# A nanobody against a helical face of a DUF982 protein

The chemical problem at this site is to cover nonpolar side chains while satisfying the charged ones beside them. The target, a DUF982 domain-containing protein from Phyllobacteriaceae, presents helices on which proline, leucine, phenylalanine and valine lie near an arginine and several carboxylates. All structures and binding outcomes here are computed, and none has been checked by experiment.

Target sequence: MAGEAAVQFSVSVWVRDGEIGVSPISTVEEALAFIKEWPVDKRGPLYFVASNSLESAVSKSIAADEARARFMDFCDEAGVLAEGRIAL

Starting binder, a 122-residue nanobody: QVQLQESGGGLVQAGGSLRLSCAAAGRTSSINYMGWFRQAPGKEREFVGTMSISTGTPYYADSVKGRFIISRDNAKNTVYLQMNSLKPEDTAVYYCAALVRSLVLGRWIAYWGQGTQVTVSS

Modelled complex:
Amino acid sequence: MAGEAAVQFSVSVWVRDGEIGVSPISTVEEALAFIKEWPVDKRGPLYFVASNSLESAVSKSIAADEARARFMDFCDEAGVLAEGRIAL
Amino acid sequence: QVQLQESGGGLVQAGGSLRLSCAAAGRTSSINYMGWFRQAPGKEREFVGTMSISTGTPYYADSVKGRFIISRDNAKNTVYLQMNSLKPEDTAVYYCAALVRSLVLGRWIAYWGQGTQVTVSS
């Protein structure tokens, strides 16, 4: 079964993780794990768009990068989207 | 500025159907998503479904998936909510929402309609 590796994003999404941390989200499953912890009372409309898209990408009904775009919209709404480049 | 006007609410028996409309006016080319939320008495507003305006892709809450259908007109300034197989628990005020990414404010802005009542009698 070749399907497990197919849920990668082509480019990671960097999210704020706590006060000073940033973490790369590189797969649909990692994005789902991140979003599941979002507080119920803080879930805006783009939370639901992202959740729906990520589940569809798990089932391969849509491309992983399409779900990535919807997940980025949520992260931006939630204020956790890091500036999108890693500087070394 | 975006202004939203809902229509189509009313009283319907369980098992029936109803179609809501939401017409957008103003800076409609800036709208990224249009969709529907609802609020039952004594409950918090909950997500029903939304549509990406640029792609036409709909997204639904699990409680309405398979029963409700979001569509849009060709001009992309009106969205519809076709509600089928209605249940008493669908009784709520239904709000149209439009989401815009404001570059000036650096954040998402939600515009809301005034709401339309849907009552499903058993």

Residues are numbered sequentially along each chain, not by an antibody scheme. Each trial makes one swap in the incumbent, the best design so far.

## The CDR loops over the target helices

Trial 1 puts lysine in place of the binder's Tyr59, and predicted binding weakens relative to the starting design. This CDR2 tyrosine rests on target Val49 and Arg70, whereas the variant has no reliable pose. Losing the ring and bringing a positive charge near Arg70 may both hurt.

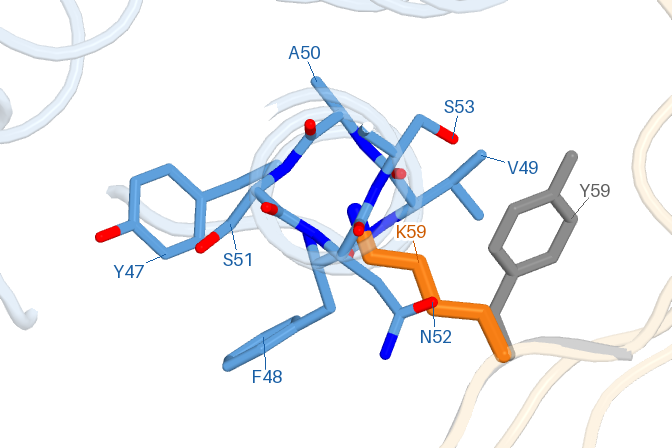
Lysine (orange) in place of Tyr59 (gray), laid onto the earlier pose, with target residues including Val49 and Asn52 in blue. The close-ups each come from a single predicted structure, whose polar contacts are dashed; a bond that most other predictions lack is treated as absent in the text.

With histidine in place of Tyr59 in trial 2, the binder's predicted affinity falls. The complex cannot be modelled with confidence, but a smaller, more polar ring plausibly covers target Val49 less well.

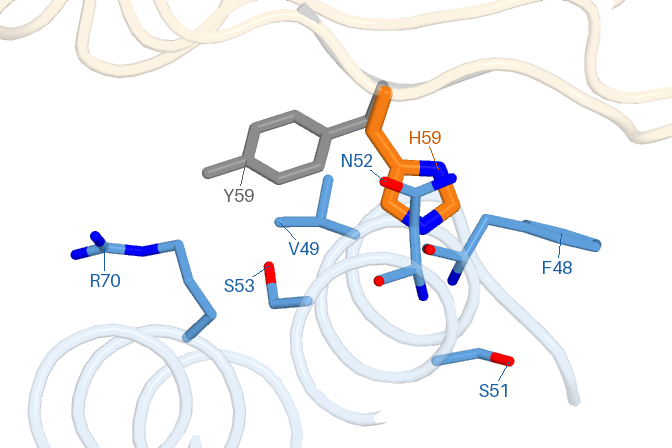
Histidine in place of Tyr59, laid onto the earlier pose near target Val49, Asn52 and Arg70.

The trial 3 variant, with glutamine in place of Tyr33 in CDR1, is predicted to lose affinity. The tyrosine lies against target Leu46 and Val49 and hydrogen-bonds to Arg70 and Asp73. Glutamine yields no dependable pose; it can form hydrogen bonds, but probably cannot span both groups of residues.

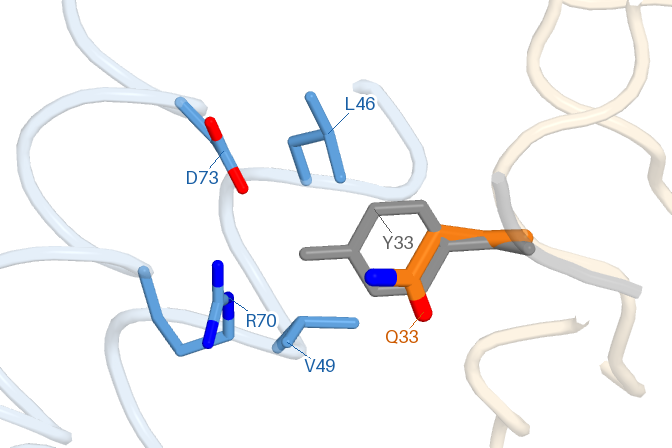
Glutamine in place of Tyr33, with target Leu46, Val49, Arg70 and Asp73.

If glycine goes in place of Arg101 in CDR3, as in trial 4, binding is expected to weaken. The arginine leans on target Asp76 and forms a salt bridge with it. Glycine has no side chain for either role, and the variant's placement is uncertain.

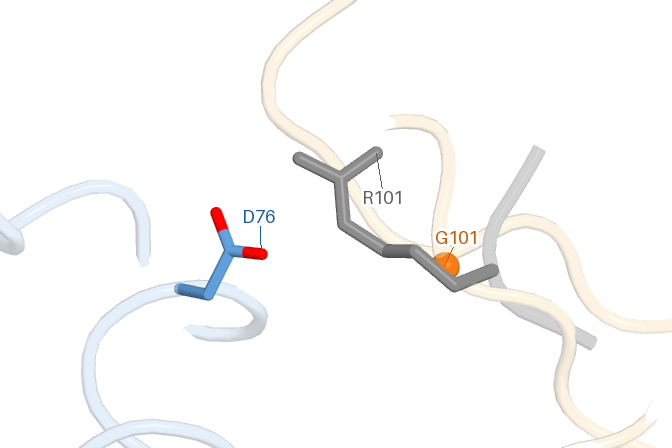
Glycine in place of Arg101, beside target Asp76.

Trial 5 puts asparagine in place of the binder's Tyr59, and the prediction is weaker binding than the incumbent's. No trustworthy pose emerges. The short amide seems unlikely to replace the ring's contact with target Val49 and Arg70.

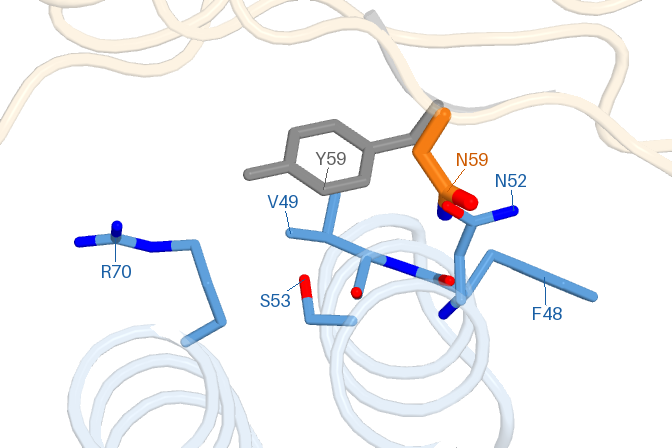
Asparagine in place of Tyr59, laid onto the earlier pose near target Val49, Asn52 and Arg70.

With glutamate in place of the binder's Arg101 in trial 6, computed affinity drops. The binding geometry is unresolved, but the likely cost is that attraction to target Asp76 turns into repulsion between two carboxylates.

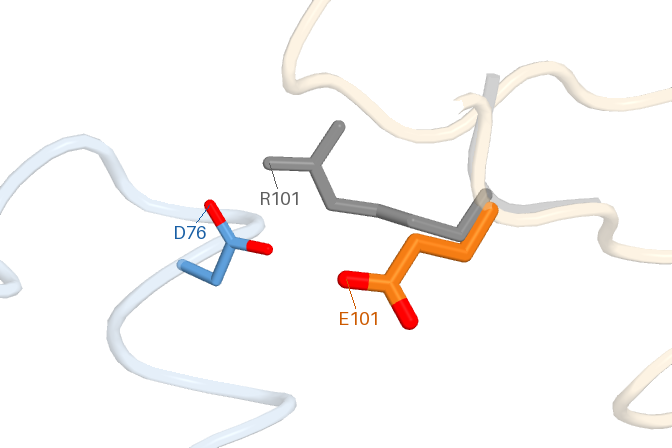
Glutamate in place of Arg101, laid onto the earlier pose beside target Asp76.

The trial 7 binder, carrying leucine in place of Tyr59, loses predicted affinity. It also lacks a convincing pose, which suggests that nonpolar character alone cannot substitute for tyrosine's broad face against target Val49 and Arg70. The starting design remains the incumbent.

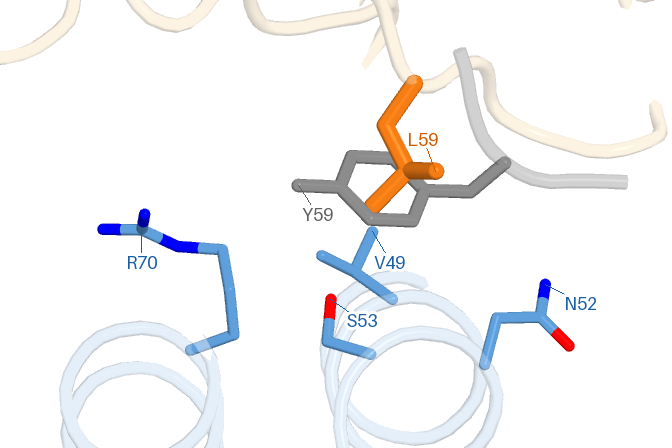
Leucine in place of Tyr59, with target Val49, Asn52, Ser53 and Arg70.

## Around target Arg70 and Leu46

If leucine goes in place of Ser52 in CDR2, as in trial 8, binding is expected to improve. Serine makes no lasting contact, while leucine just grazes target Glu66 and Arg70, perhaps covering the nonpolar stems of their side chains. A backbone hydrogen bond from binder Tyr60 to target Asn52 is lost. This variant becomes the incumbent.

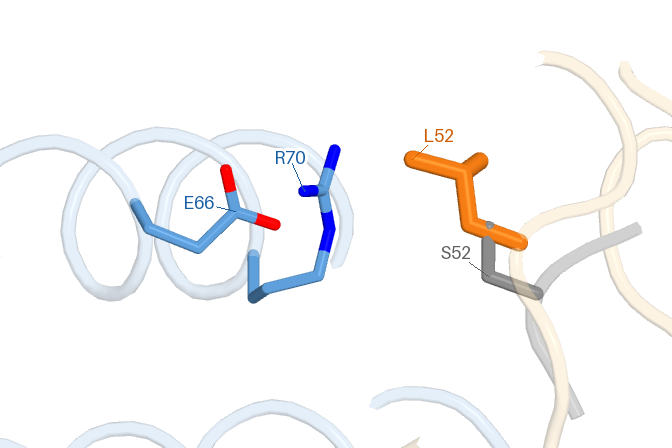
Leucine in place of the binder's Ser52, with target Glu66 and Arg70.

Trial 9 puts arginine in place of the binder's Tyr33, and predicted binding weakens sharply. In the incumbent, the tyrosine fits against target Leu46, Val49, Arg70 and Asp73, hydrogen-bonding to the latter two. The variant cannot be placed reliably. Arginine could in principle pair with Asp73, but it gives up the ring and may repel Arg70.

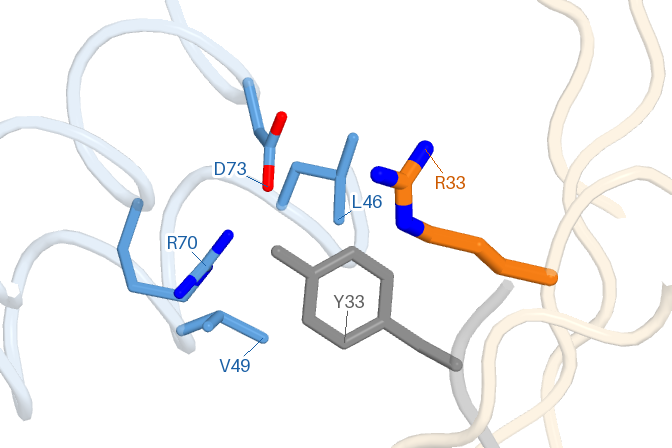
Arginine in place of Tyr33, among target Leu46, Val49, Arg70 and Asp73.

With tyrosine in place of Leu99 in trial 10, the binder's modelled affinity rises. At this CDR3 position both side chains sit on target Pro45 and Leu46, but an aromatic face may suit the proline ring better. The backbone hydrogen bond from binder Tyr60 to target Asn52 also returns. Tyr99 is carried forward alongside Leu52.

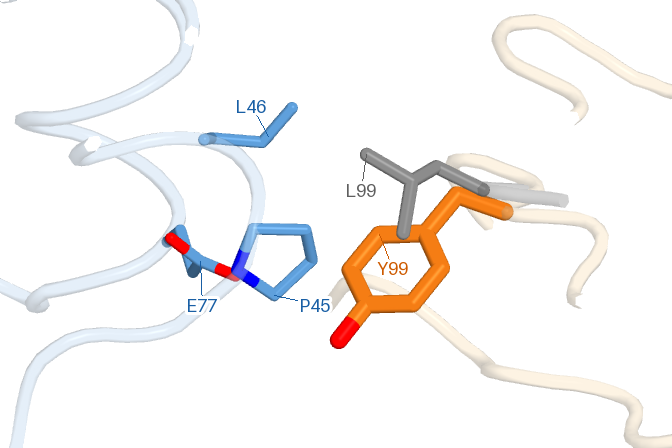
Tyrosine in place of Leu99, with target Pro45, Leu46 and Glu77.

## The CDR2 side of the interface

The trial 11 binder, with glycine in place of Tyr59, is predicted to lose affinity. Tyrosine here contacts target Val49, Asn52 and Arg70, whereas glycine only brushes Phe48 and Val49. Binder Trp108 also loses its packing against target Asp76. As with the earlier swaps at this position, the full tyrosine side chain appears to matter.

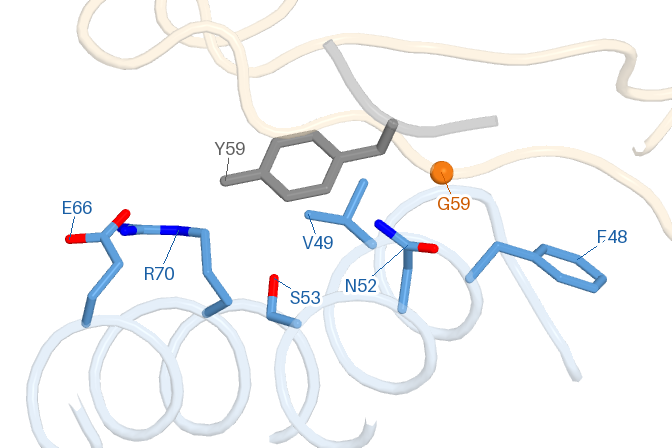
Glycine in place of Tyr59, near target Phe48, Val49, Asn52 and Arg70.

If serine returns in place of the binder's Leu52, as in trial 12, binding is expected to weaken greatly. Leucine now rests against target Arg70, and serine holds no stable contact. That firmer leucine contact may explain why the effect is larger than in trial 8.

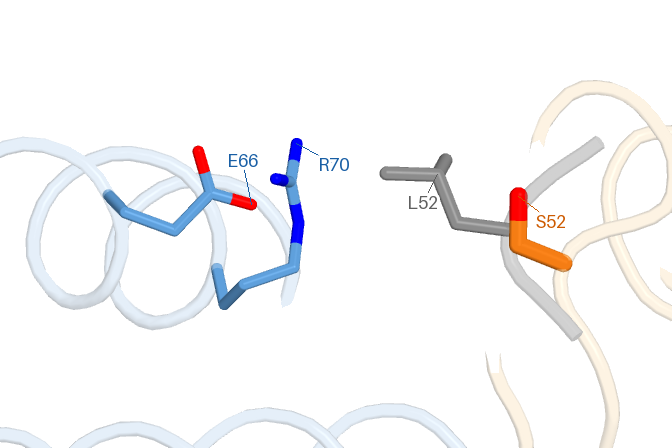
Serine in place of Leu52, with target Glu66 and Arg70.

Trial 13 puts glycine in place of the binder's Leu52, and computed binding is far weaker than the incumbent's. The contact with target Arg70 again disappears, and binder Arg101 loses its packing against target Asp76. Small residues apparently cannot reach the target from here.

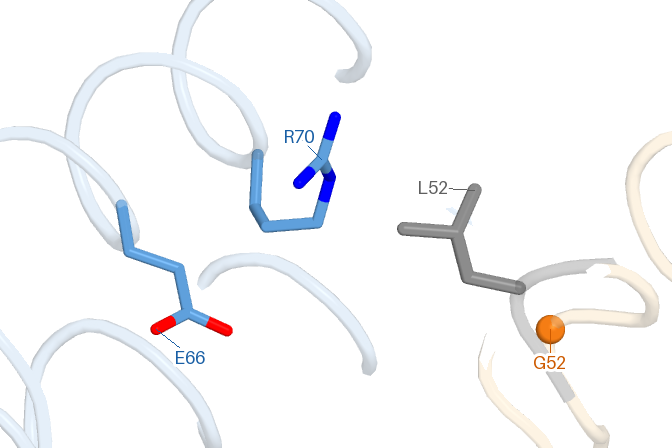
Glycine in place of Leu52, with target Glu66 and Arg70.

With isoleucine in place of the binder's Leu52 in trial 14, predicted affinity falls. Isoleucine still lies against target Arg70, so that contact alone does not explain the result. Elsewhere, binder Tyr59 leaves target Asn52, and binder Asp62 comes close to the like-charged target Glu55. Branching nearer the backbone may shift how the loop sits.

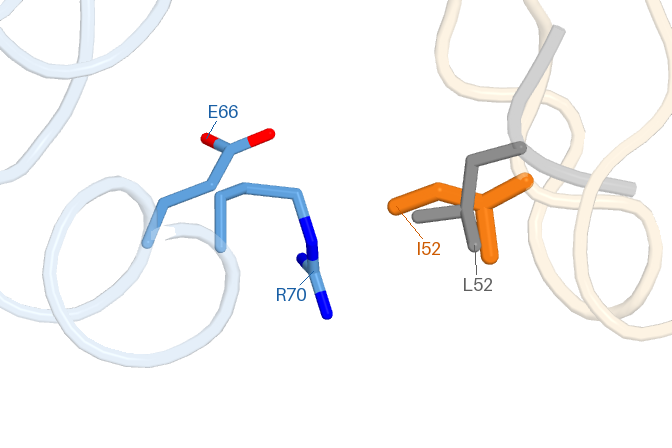
Isoleucine in place of Leu52, with target Glu66 and Arg70.

## Across the face from target Pro45 to Arg70

The trial 15 binder, with tryptophan in place of Tyr33, suffers a large loss of predicted affinity. Tryptophan contacts target Leu46, Val49 and Arg70 but lacks tyrosine's hydrogen bonds to Arg70 and Asp73. Binder Leu52, Tyr59 and Trp108 also lose their packing against target Arg70, Asn52 and Asp73, respectively. The bulkier ring probably disturbs the surrounding fit.

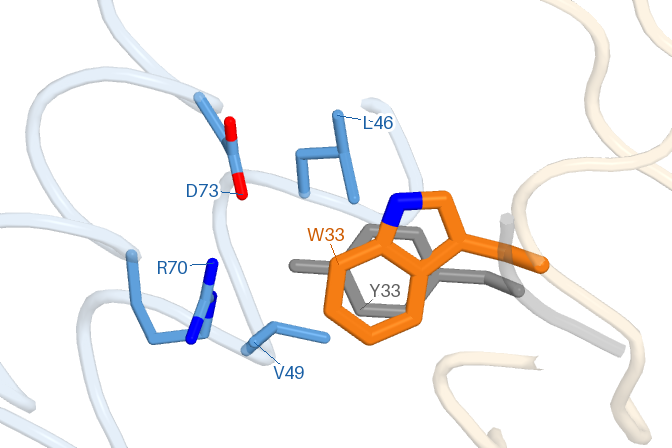
Tryptophan in place of Tyr33, among target Leu46, Val49, Arg70 and Asp73.

If methionine goes in place of Ala110 in CDR3, as in trial 16, binding is expected to improve greatly. Alanine has no consistent contact, while methionine reaches target Pro45. Its long, flexible side chain likely helps bury the proline, which binder Phe37 and Tyr99 also touch. Met110 joins the incumbent.

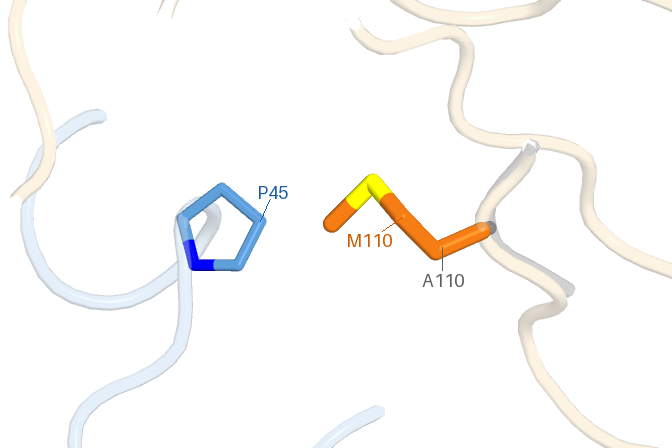
Methionine in place of Ala110, beside target Pro45.

Trial 17 puts isoleucine in place of Leu52 in this new incumbent, and predicted binding is much weaker. Where leucine sits against target Arg70, isoleucine now only skims it. The two are isomers, so shape is the probable cause.

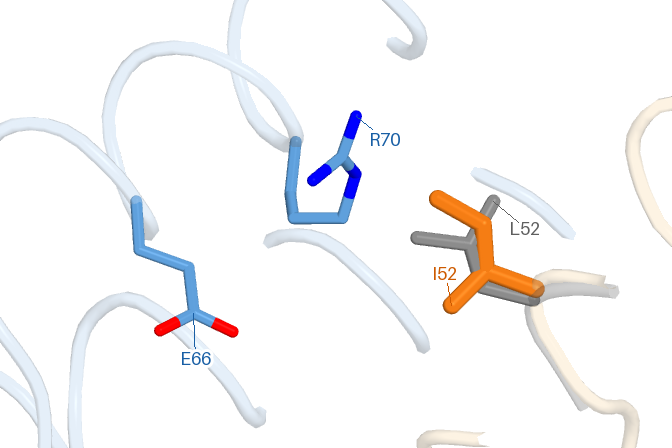
Isoleucine in place of Leu52, near target Glu66 and Arg70.

## The whole interface

The best design is the trial 16 variant, with leucine in place of Ser52, tyrosine in place of Leu99 and methionine in place of Ala110. Its predicted binding is far better than the starting design's, and its interface is modelled with confidence. In this complex, binder Tyr99 also contacts target Glu77 and hydrogen-bonds to it.

Final sequence: QVQLQESGGGLVQAGGSLRLSCAAAGRTSSINYMGWFRQAPGKEREFVGTMLISTGTPYYADSVKGRFIISRDNAKNTVYLQMNSLKPEDTAVYYCAAYVRSLVLGRWIMYWGQGTQVTVSS

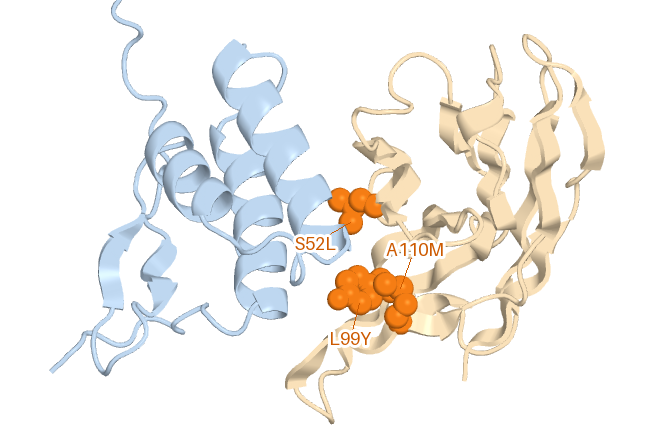
The final complex, with the target pale blue, the binder pale orange and the side chains that differ from the start as orange spheres.

The predictions favor a binder that surrounds target Pro45 with aromatic and nonpolar side chains: Tyr99 and Met110, alongside framework Phe37 and Phe47. They favor tyrosine at binder position 33, covering target Leu46 and Val49 while hydrogen-bonding to Arg70 and Asp73, and another tyrosine at 59, over target Val49 and Asn52. Binder position 52 does best with leucine against target Arg70, and position 101 with arginine paired to target Asp76. Binder Trp108 spans target Leu46 and the acidic Asp73, Asp76 and Glu77, though no trial varies it or the framework phenylalanines.

The swaps to avoid, by these predictions, are those that replace the tyrosines at 33 and 59, even with another aromatic ring, remove or reverse the charge at 101, or put a small residue or isoleucine at 52.